# Shaping a nanobody against a membrane phosphatase

The target is a membrane-associated phospholipid phosphatase from Armatimonas, or possibly one domain of it. The site is mostly helical, with nonpolar side chains bordered by basic residues and a few loops.

Target sequence: MRIFLAAGIAALTLALAPRVQAQTGLPDRPTARFFSGSGNVAFLAGGLLASDRREGVRALVTSTVVVTGLKYSTRERRPDGSTHDSFPSGHASAAFTIAGMAAARAHSGTEAALWYLGAGLIADSRVTLKRHYPHDVVVGGLLGLLVARSPALRLRF

Starting nanobody: QVKLEESGGGLVQAGGSLRLSCAASERTSGLSLFAWFRQAPGAEREFVAVISWNGGITYYADSVKGRFTISRDNAKVTVYLQMNNLKREDTAVYFCAVFRPGGGDDPDDPYVYWGQGTQVTVSS

Co-folded model of the target and the binder:
Amino acid sequence: MRIFLAAGIAALTLALAPRVQAQTGLPDRPTARFFSGSGNVAFLAGGLLASDRREGVRALVTSTVVVTGLKYSTRERRPDGSTHDSFPSGHASAAFTIAGMAAARAHSGTEAALWYLGAGLIADSRVTLKRHYPHDVVVGGLLGLLVARSPALRLRF
Amino acid sequence: QVKLEESGGGLVQAGGSLRLSCAASERTSGLSLFAWFRQAPGAEREFVAVISWNGGITYYADSVKGRFTISRDNAKVTVYLQMNNLKREDTAVYFCAVFRPGGGDDPDDPYVYWGQGTQVTVSS
């Protein structure tokens, strides 16, 4: 898990670094919509199947509860002006939660890196679509990684 | 915004049964997890049961395992909790929740939605 956690952080960093410095990321809005929509759902479902199912469900529930609480308490306005629930990104949190859960069972470093790359693409799509600021997806991703690494943080059921 | 409404609570004698219902105001698509929680007077809200969007994954708290059954309808609009062999310790306000870790159709971020709760009272 330590090696795969570092890969997950690197994937999140790589997915977001060009946006801070070079305004790169997903090339267009249709690609970003895919990774935020049906691609995200497929990624979470596939990652859940690749993980311990019970622990995967517990992790996703925990991530969702934490993110919901933080959104209600911070009330940050989204970059597109739509609502006041920007911080932190739920998509980034869920994607990195399940990527961490799936990577823990990966048979190779390459497989683990692909899980984190997918999560990074999902997180990046939120910034491209102006649904979240870069800091929203960084914190969301870190929350997801923490939940995935720390069974003690997960809601028990 | 999903609104959840619980029904089916009430007073029942120990050993009896109740069936709780939770109706969602709209269809939840994607990765939705439906759960029941309960809160006894003076206690923290505790997990009871969860069911996945396709019904294939269920989990129960140890305190209710074998006595309670969570289920959902085919339209994914109503979730049920069948409670058998009720005990005095089961007395609580029961809350329905839906977790959407993949987000919904619109808005697209993951959220937890809660119902208002329904009282279950088990008499000795």

Numbering is sequential along each chain, not by an antibody scheme. All structures and binding effects here are computed and would need experiments to confirm them. Every mutation is in the nanobody, and each design is made from and compared with the baseline, the best design so far.

## CDR3 and CDR1

Problem: What follows from changing aspartate 108 to leucine, aspartate 109 to serine and tyrosine 111 to asparagine in CDR3?

Solution: The design ranks worse, with no reliable pose. In the baseline, Tyr111 rests against target Lys71, while the aspartates contribute little contact. Losing the ring may matter, but the three effects cannot be separated.

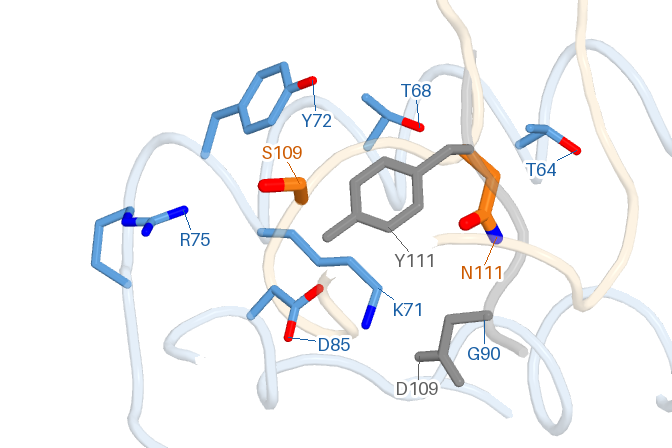
Asn111 and Ser109, laid onto the earlier pose near target Lys71 and Asp85, with old side chains gray, new ones orange and target residues blue. Only one of the repeated predictions is pictured each time, with dashes for its possible hydrogen bonds; the text goes by what most predictions agree on, which may be fewer bonds.

Problem: How does CDR3 take glycine 104 to aspartate, aspartate 109 to glycine and tyrosine 111 to serine?

Solution: This is a poorer predicted binder, and its placement is uncertain. Gly104 has no steady partner, and Asp109 only grazes target Asp85 and His91, so Tyr111's packing is again the clearest contact at stake.

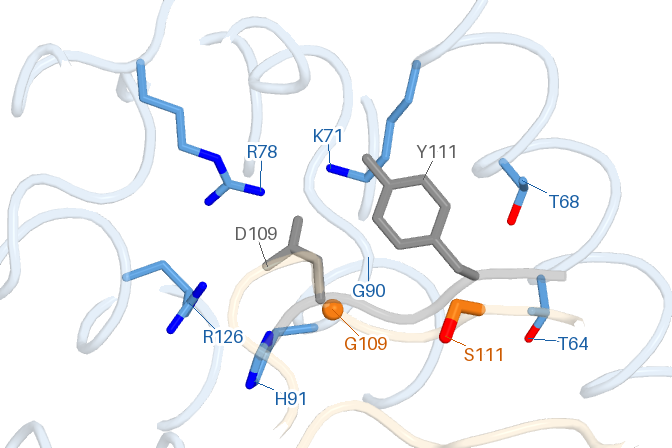
Tyrosine 111 to serine and aspartate 109 to glycine, with target Lys71 and His91.

Problem: What about phenylalanine 99 to histidine, glycine 102 to proline and tyrosine 111 to leucine?

Solution: Binding is predicted to weaken, and no trustworthy pose emerges. Phe99 sits on target Val61 and Val65, which may suit polar histidine less well. Proline also restricts the backbone, and leucine removes the ring beside target Lys71.

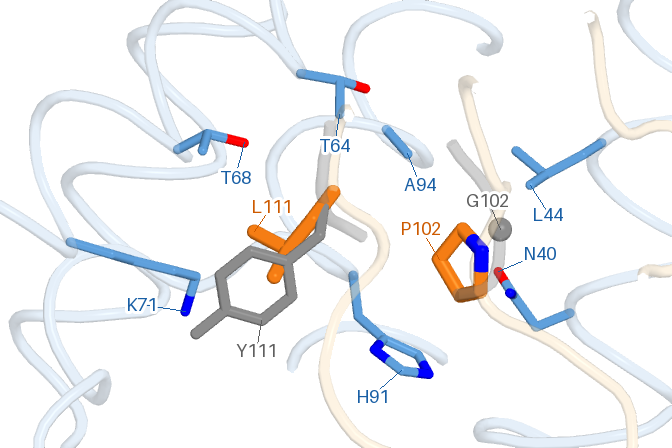
Glycine 102 to proline and tyrosine 111 to leucine, with target Leu44, Lys71 and His91.

Problem: What happens with leucine 31 to arginine in CDR1, plus phenylalanine 99 to tyrosine?

Solution: The pair is expected to reduce affinity, leaving the pose unresolved. Leu31 leans on target Leu44, and Phe99 on two target valines. A charge or hydroxyl may be costly to bury there.

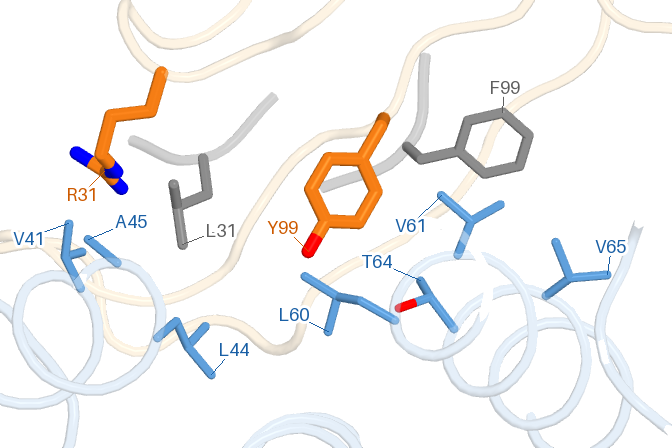
Phenylalanine 99 to tyrosine and leucine 31 to arginine, with target Leu44, Val61 and Val65.

Problem: How do glycine 102 to lysine and tyrosine 111 to phenylalanine fare?

Solution: They rank worse, without a dependable pose. Phenylalanine keeps the ring but drops the hydroxyl. Lysine adds bulk and charge where Gly102 brushes target Leu44 and His91, so either mutation could be responsible.

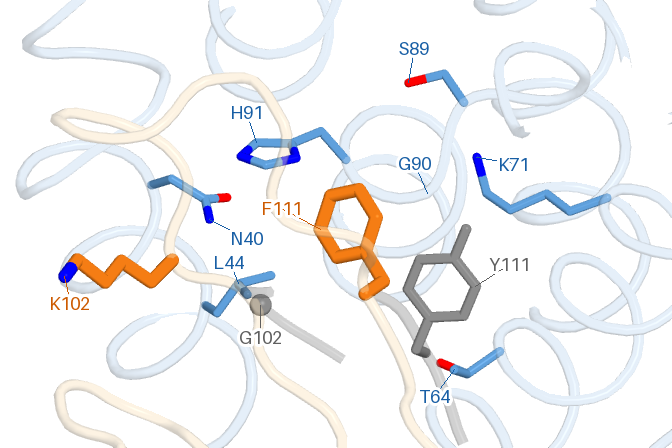
Tyrosine 111 to phenylalanine and glycine 102 to lysine, with target Leu44, Lys71 and His91.

Problem: What does leucine 33 to valine do in CDR1?

Solution: It is predicted to weaken binding, and the pose becomes uncertain. Leu33 only skims target Val61, too light a contact to explain the result.

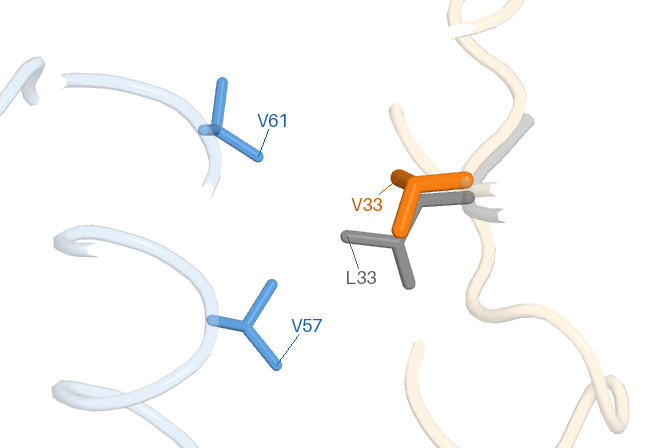
Leucine 33 to valine, with target Val57 and Val61.

Problem: What comes of proline 107 to tyrosine and valine 112 to tryptophan in CDR3?

Solution: The result is a poorer predicted binder with no reliable placement. Pro107 just reaches target Arg131, while Val112 nestles against target Thr64, Val65 and Thr68. Tryptophan may be too large there, though losing the proline could also reshape the loop.

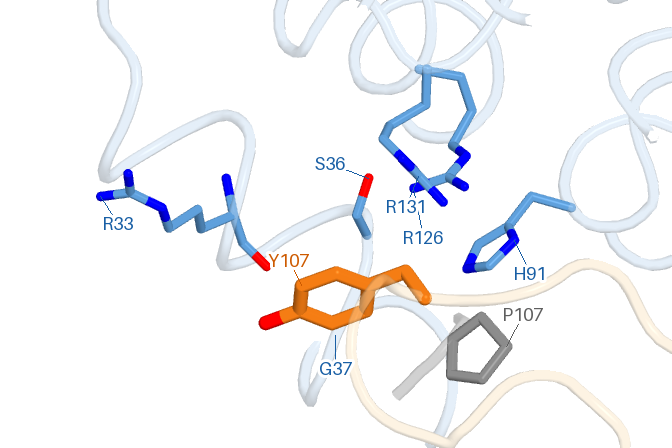
Proline 107 to tyrosine, laid onto the earlier pose near target Arg126 and Arg131.

Problem: How does leucine 31 to valine fare alone?

Solution: It ranks worse, and the model cannot place it with confidence. Valine is nonpolar but shorter, so it may fall short of target Leu44.

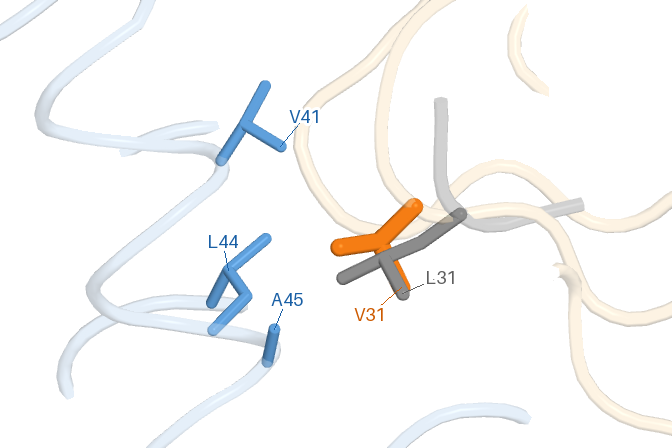
Leucine 31 to valine, with target Val41, Leu44 and Ala45.

Problem: What is the effect of proline 101 to glycine, aspartate 109 to valine and proline 110 to serine?

Solution: Affinity is expected to fall, and the pose is doubtful. Glycine removes the ring that lies on target Leu60. Pro110 has no steady partner, but replacing both prolines may loosen CDR3.

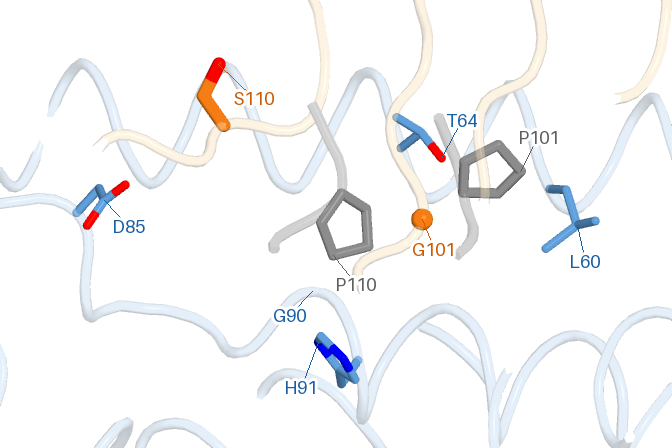
Proline 101 to glycine and proline 110 to serine, with target Leu60, Asp85 and His91.

## CDR2 and CDR1

Problem: What does serine 52 to valine do in CDR2?

Solution: It ranks far better and becomes the baseline. Ser52 has no steady target contact, whereas Val52 packs against target Leu48. The pose shifts, bringing binder Ile57 onto target Leu49 and binder Tyr111 onto target Thr64. This lone mutation earns the credit, probably because a nonpolar side chain suits the leucine surface better than a hydroxyl.

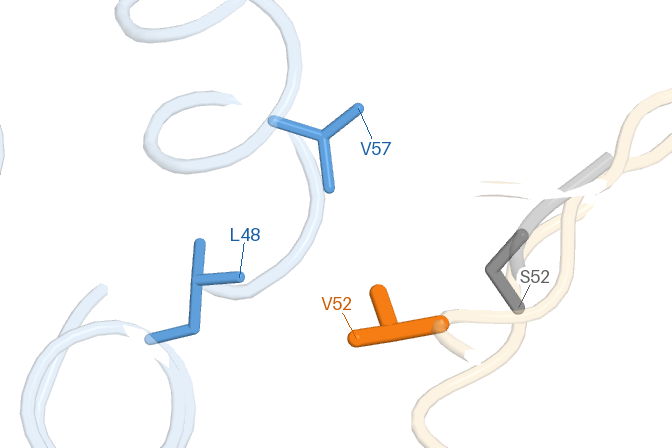
Serine 52 to valine, with target Leu48 and Val57.

Problem: How do leucine 31 to isoleucine and glycine 104 to threonine compare?

Solution: They rank about the same, so the baseline stays. Ile31 keeps target Leu44 and adds Ala45, while Thr104 only brushes the target. Binder Asp109 gains a hydrogen bond to target His91, but Tyr111 leaves target Thr64, so gains and losses may cancel.

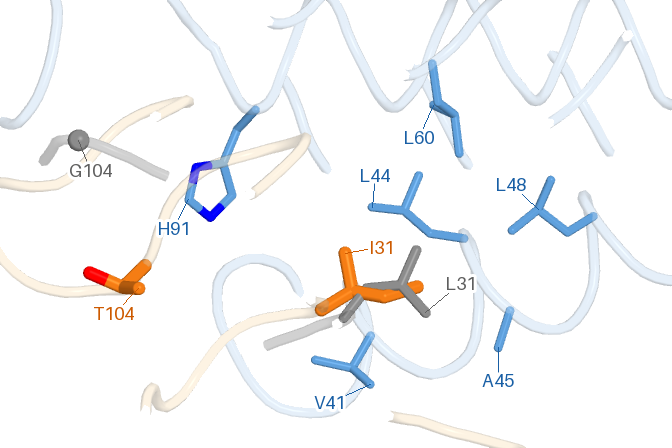
Leucine 31 to isoleucine and glycine 104 to threonine, with target Leu44, Ala45 and His91.

## CDR3 and the surrounding loops

Problem: What follows from aspartate 105 to glutamate and proline 107 to serine?

Solution: The pair is expected to enhance affinity, and both are carried forward. Asp105 forms salt bridges with target Arg78 and Arg126, and a backbone hydrogen bond with Arg131. Glu105 instead pairs with target Arg33, lies against Gly37 and makes a backbone hydrogen bond with Arg126. Ser107 gives up proline's packing on target Thr83. The longer acid may fit this basic patch better, but neither mutation is tested alone.

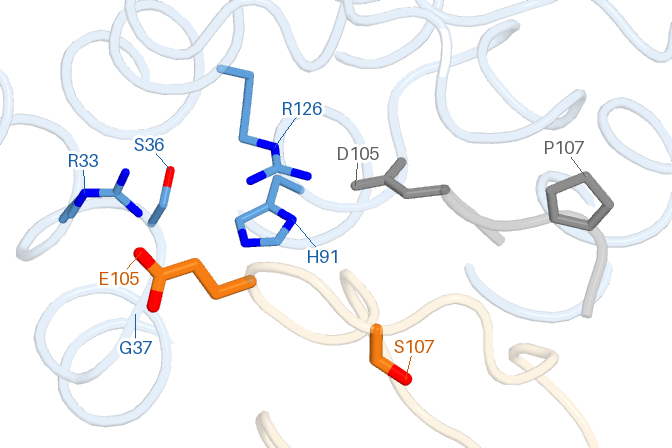
Aspartate 105 to glutamate and proline 107 to serine, with the old binder laid onto the new pose near target Arg33 and Arg126.

Problem: What happens with glycine 102 to isoleucine, glycine 103 to tyrosine and tyrosine 111 to tryptophan?

Solution: This design ranks far worse. Ile102 meets target Leu44 but loses glycine's backbone hydrogen bond to His91, and Tyr103 finds no steady partner. Trp111 keeps target Thr64 but trades Lys71 for Val65. The pose shifts, suggesting that the added bulk displaces the loop, and new contacts elsewhere do not compensate.

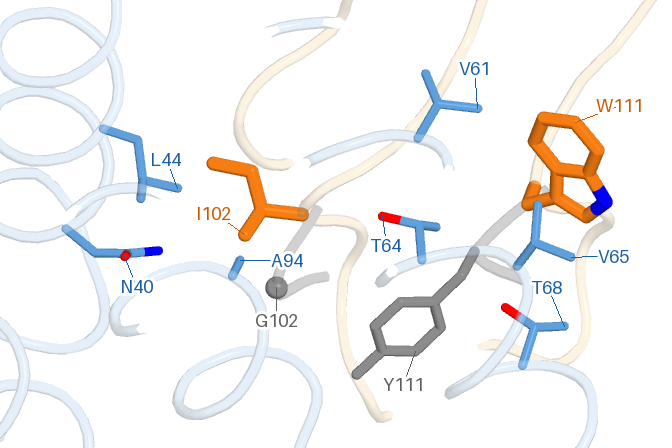
Tyrosine 111 to tryptophan and glycine 102 to isoleucine, with target Leu44, Thr64 and Val65.

Problem: What about serine 29 to lysine in CDR1, glycine 55 to valine in CDR2 and glycine 104 to aspartate in CDR3?

Solution: This is a better predicted binder and the new baseline. Lys29 has no steady partner, Val55 grazes target Ala45 and Leu49, and Asp104 grazes target His91. Elsewhere, binder Leu31 and Val52 settle onto target Ala45 and Leu48, although Asn54 leaves target Val41 and Lys65 nears the like-charged target Arg54. The benefit may be indirect, and no single mutation can claim it.

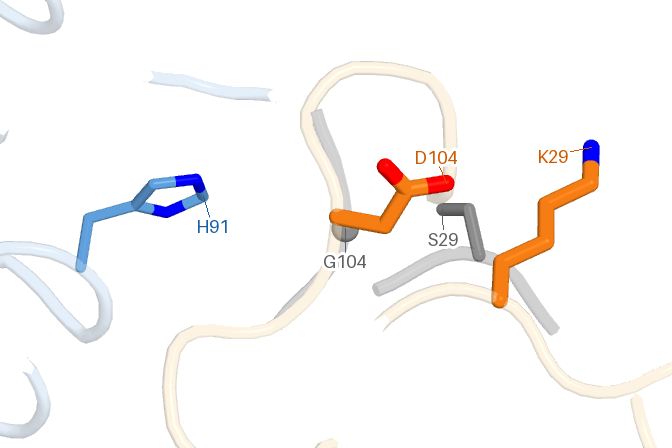
Glycine 104 to aspartate and serine 29 to lysine, with target His91.

Problem: How does CDR3 take arginine 100 to proline, glycine 102 to alanine and tyrosine 111 to phenylalanine?

Solution: Binding is predicted to weaken, so the baseline stays. Position 100 skims target Thr64 either way. Ala102 exchanges the backbone hydrogen bond with target His91 for packing, though Gly103 picks up such a bond. Phe111 loses tyrosine's packing on target Thr64, Lys71 and Gly90, and binder Tyr59 leaves target Phe157. These packing losses may outweigh the gains.

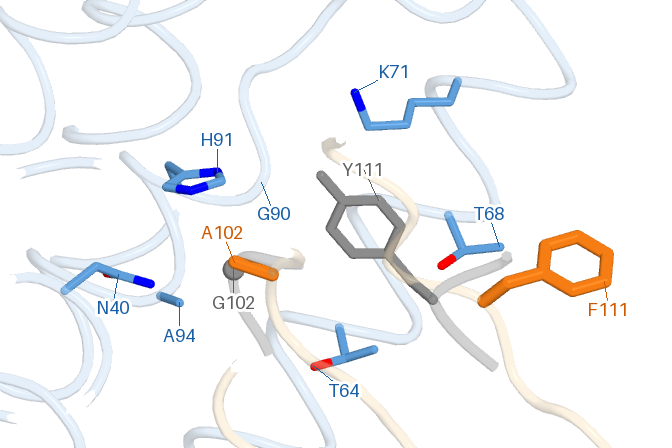
Tyrosine 111 to phenylalanine and glycine 102 to alanine, with target Thr64, Lys71 and His91.

## What this target wants from a binder

The best design carries Lys29, Val52, Val55, Asp104, Glu105 and Ser107. It ranks far better than the start, and its predicted interface is confident.

Final nanobody: QVKLEESGGGLVQAGGSLRLSCAASERTKGLSLFAWFRQAPGAEREFVAVIVWNVGITYYADSVKGRFTISRDNAKVTVYLQMNNLKREDTAVYFCAVFRPGGDEDSDDPYVYWGQGTQVTVSS

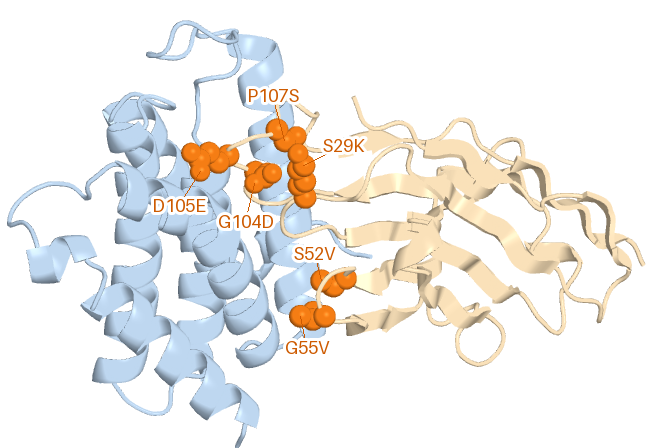
The final complex, with the target pale blue, the binder pale orange and the changed side chains as orange spheres.

The predictions favor nonpolar side chains along the target's helices. The clearest case is binder Val52 on target Leu48, beside Ile57 on Leu48 and Leu49. Position 31 suits leucine, or apparently isoleucine, against target Leu44 and Ala45. Binder Leu33 covers target Val57, and Phe47 and Tyr59 meet target Phe157.

In CDR3, the predictions favor Phe99 on the target's valines, Pro101 on Leu60 and a compact Val112 on Thr68. Acids suit the basic border, where binder Asp108 forms a salt bridge with target Arg131 and Glu105 ends up packed against target Arg33, Ser36 and Leu129.

They also favor keeping binder Gly102, hydrogen-bonded to target His91, and Tyr111, against target Thr64, Lys71 and Gly90. Every design replacing either ranks worse, though always with other mutations present. Shortening Leu31 or Leu33 to valine is disfavored and, less certainly, so is crowding CDR3 or putting polar groups on the nonpolar patches.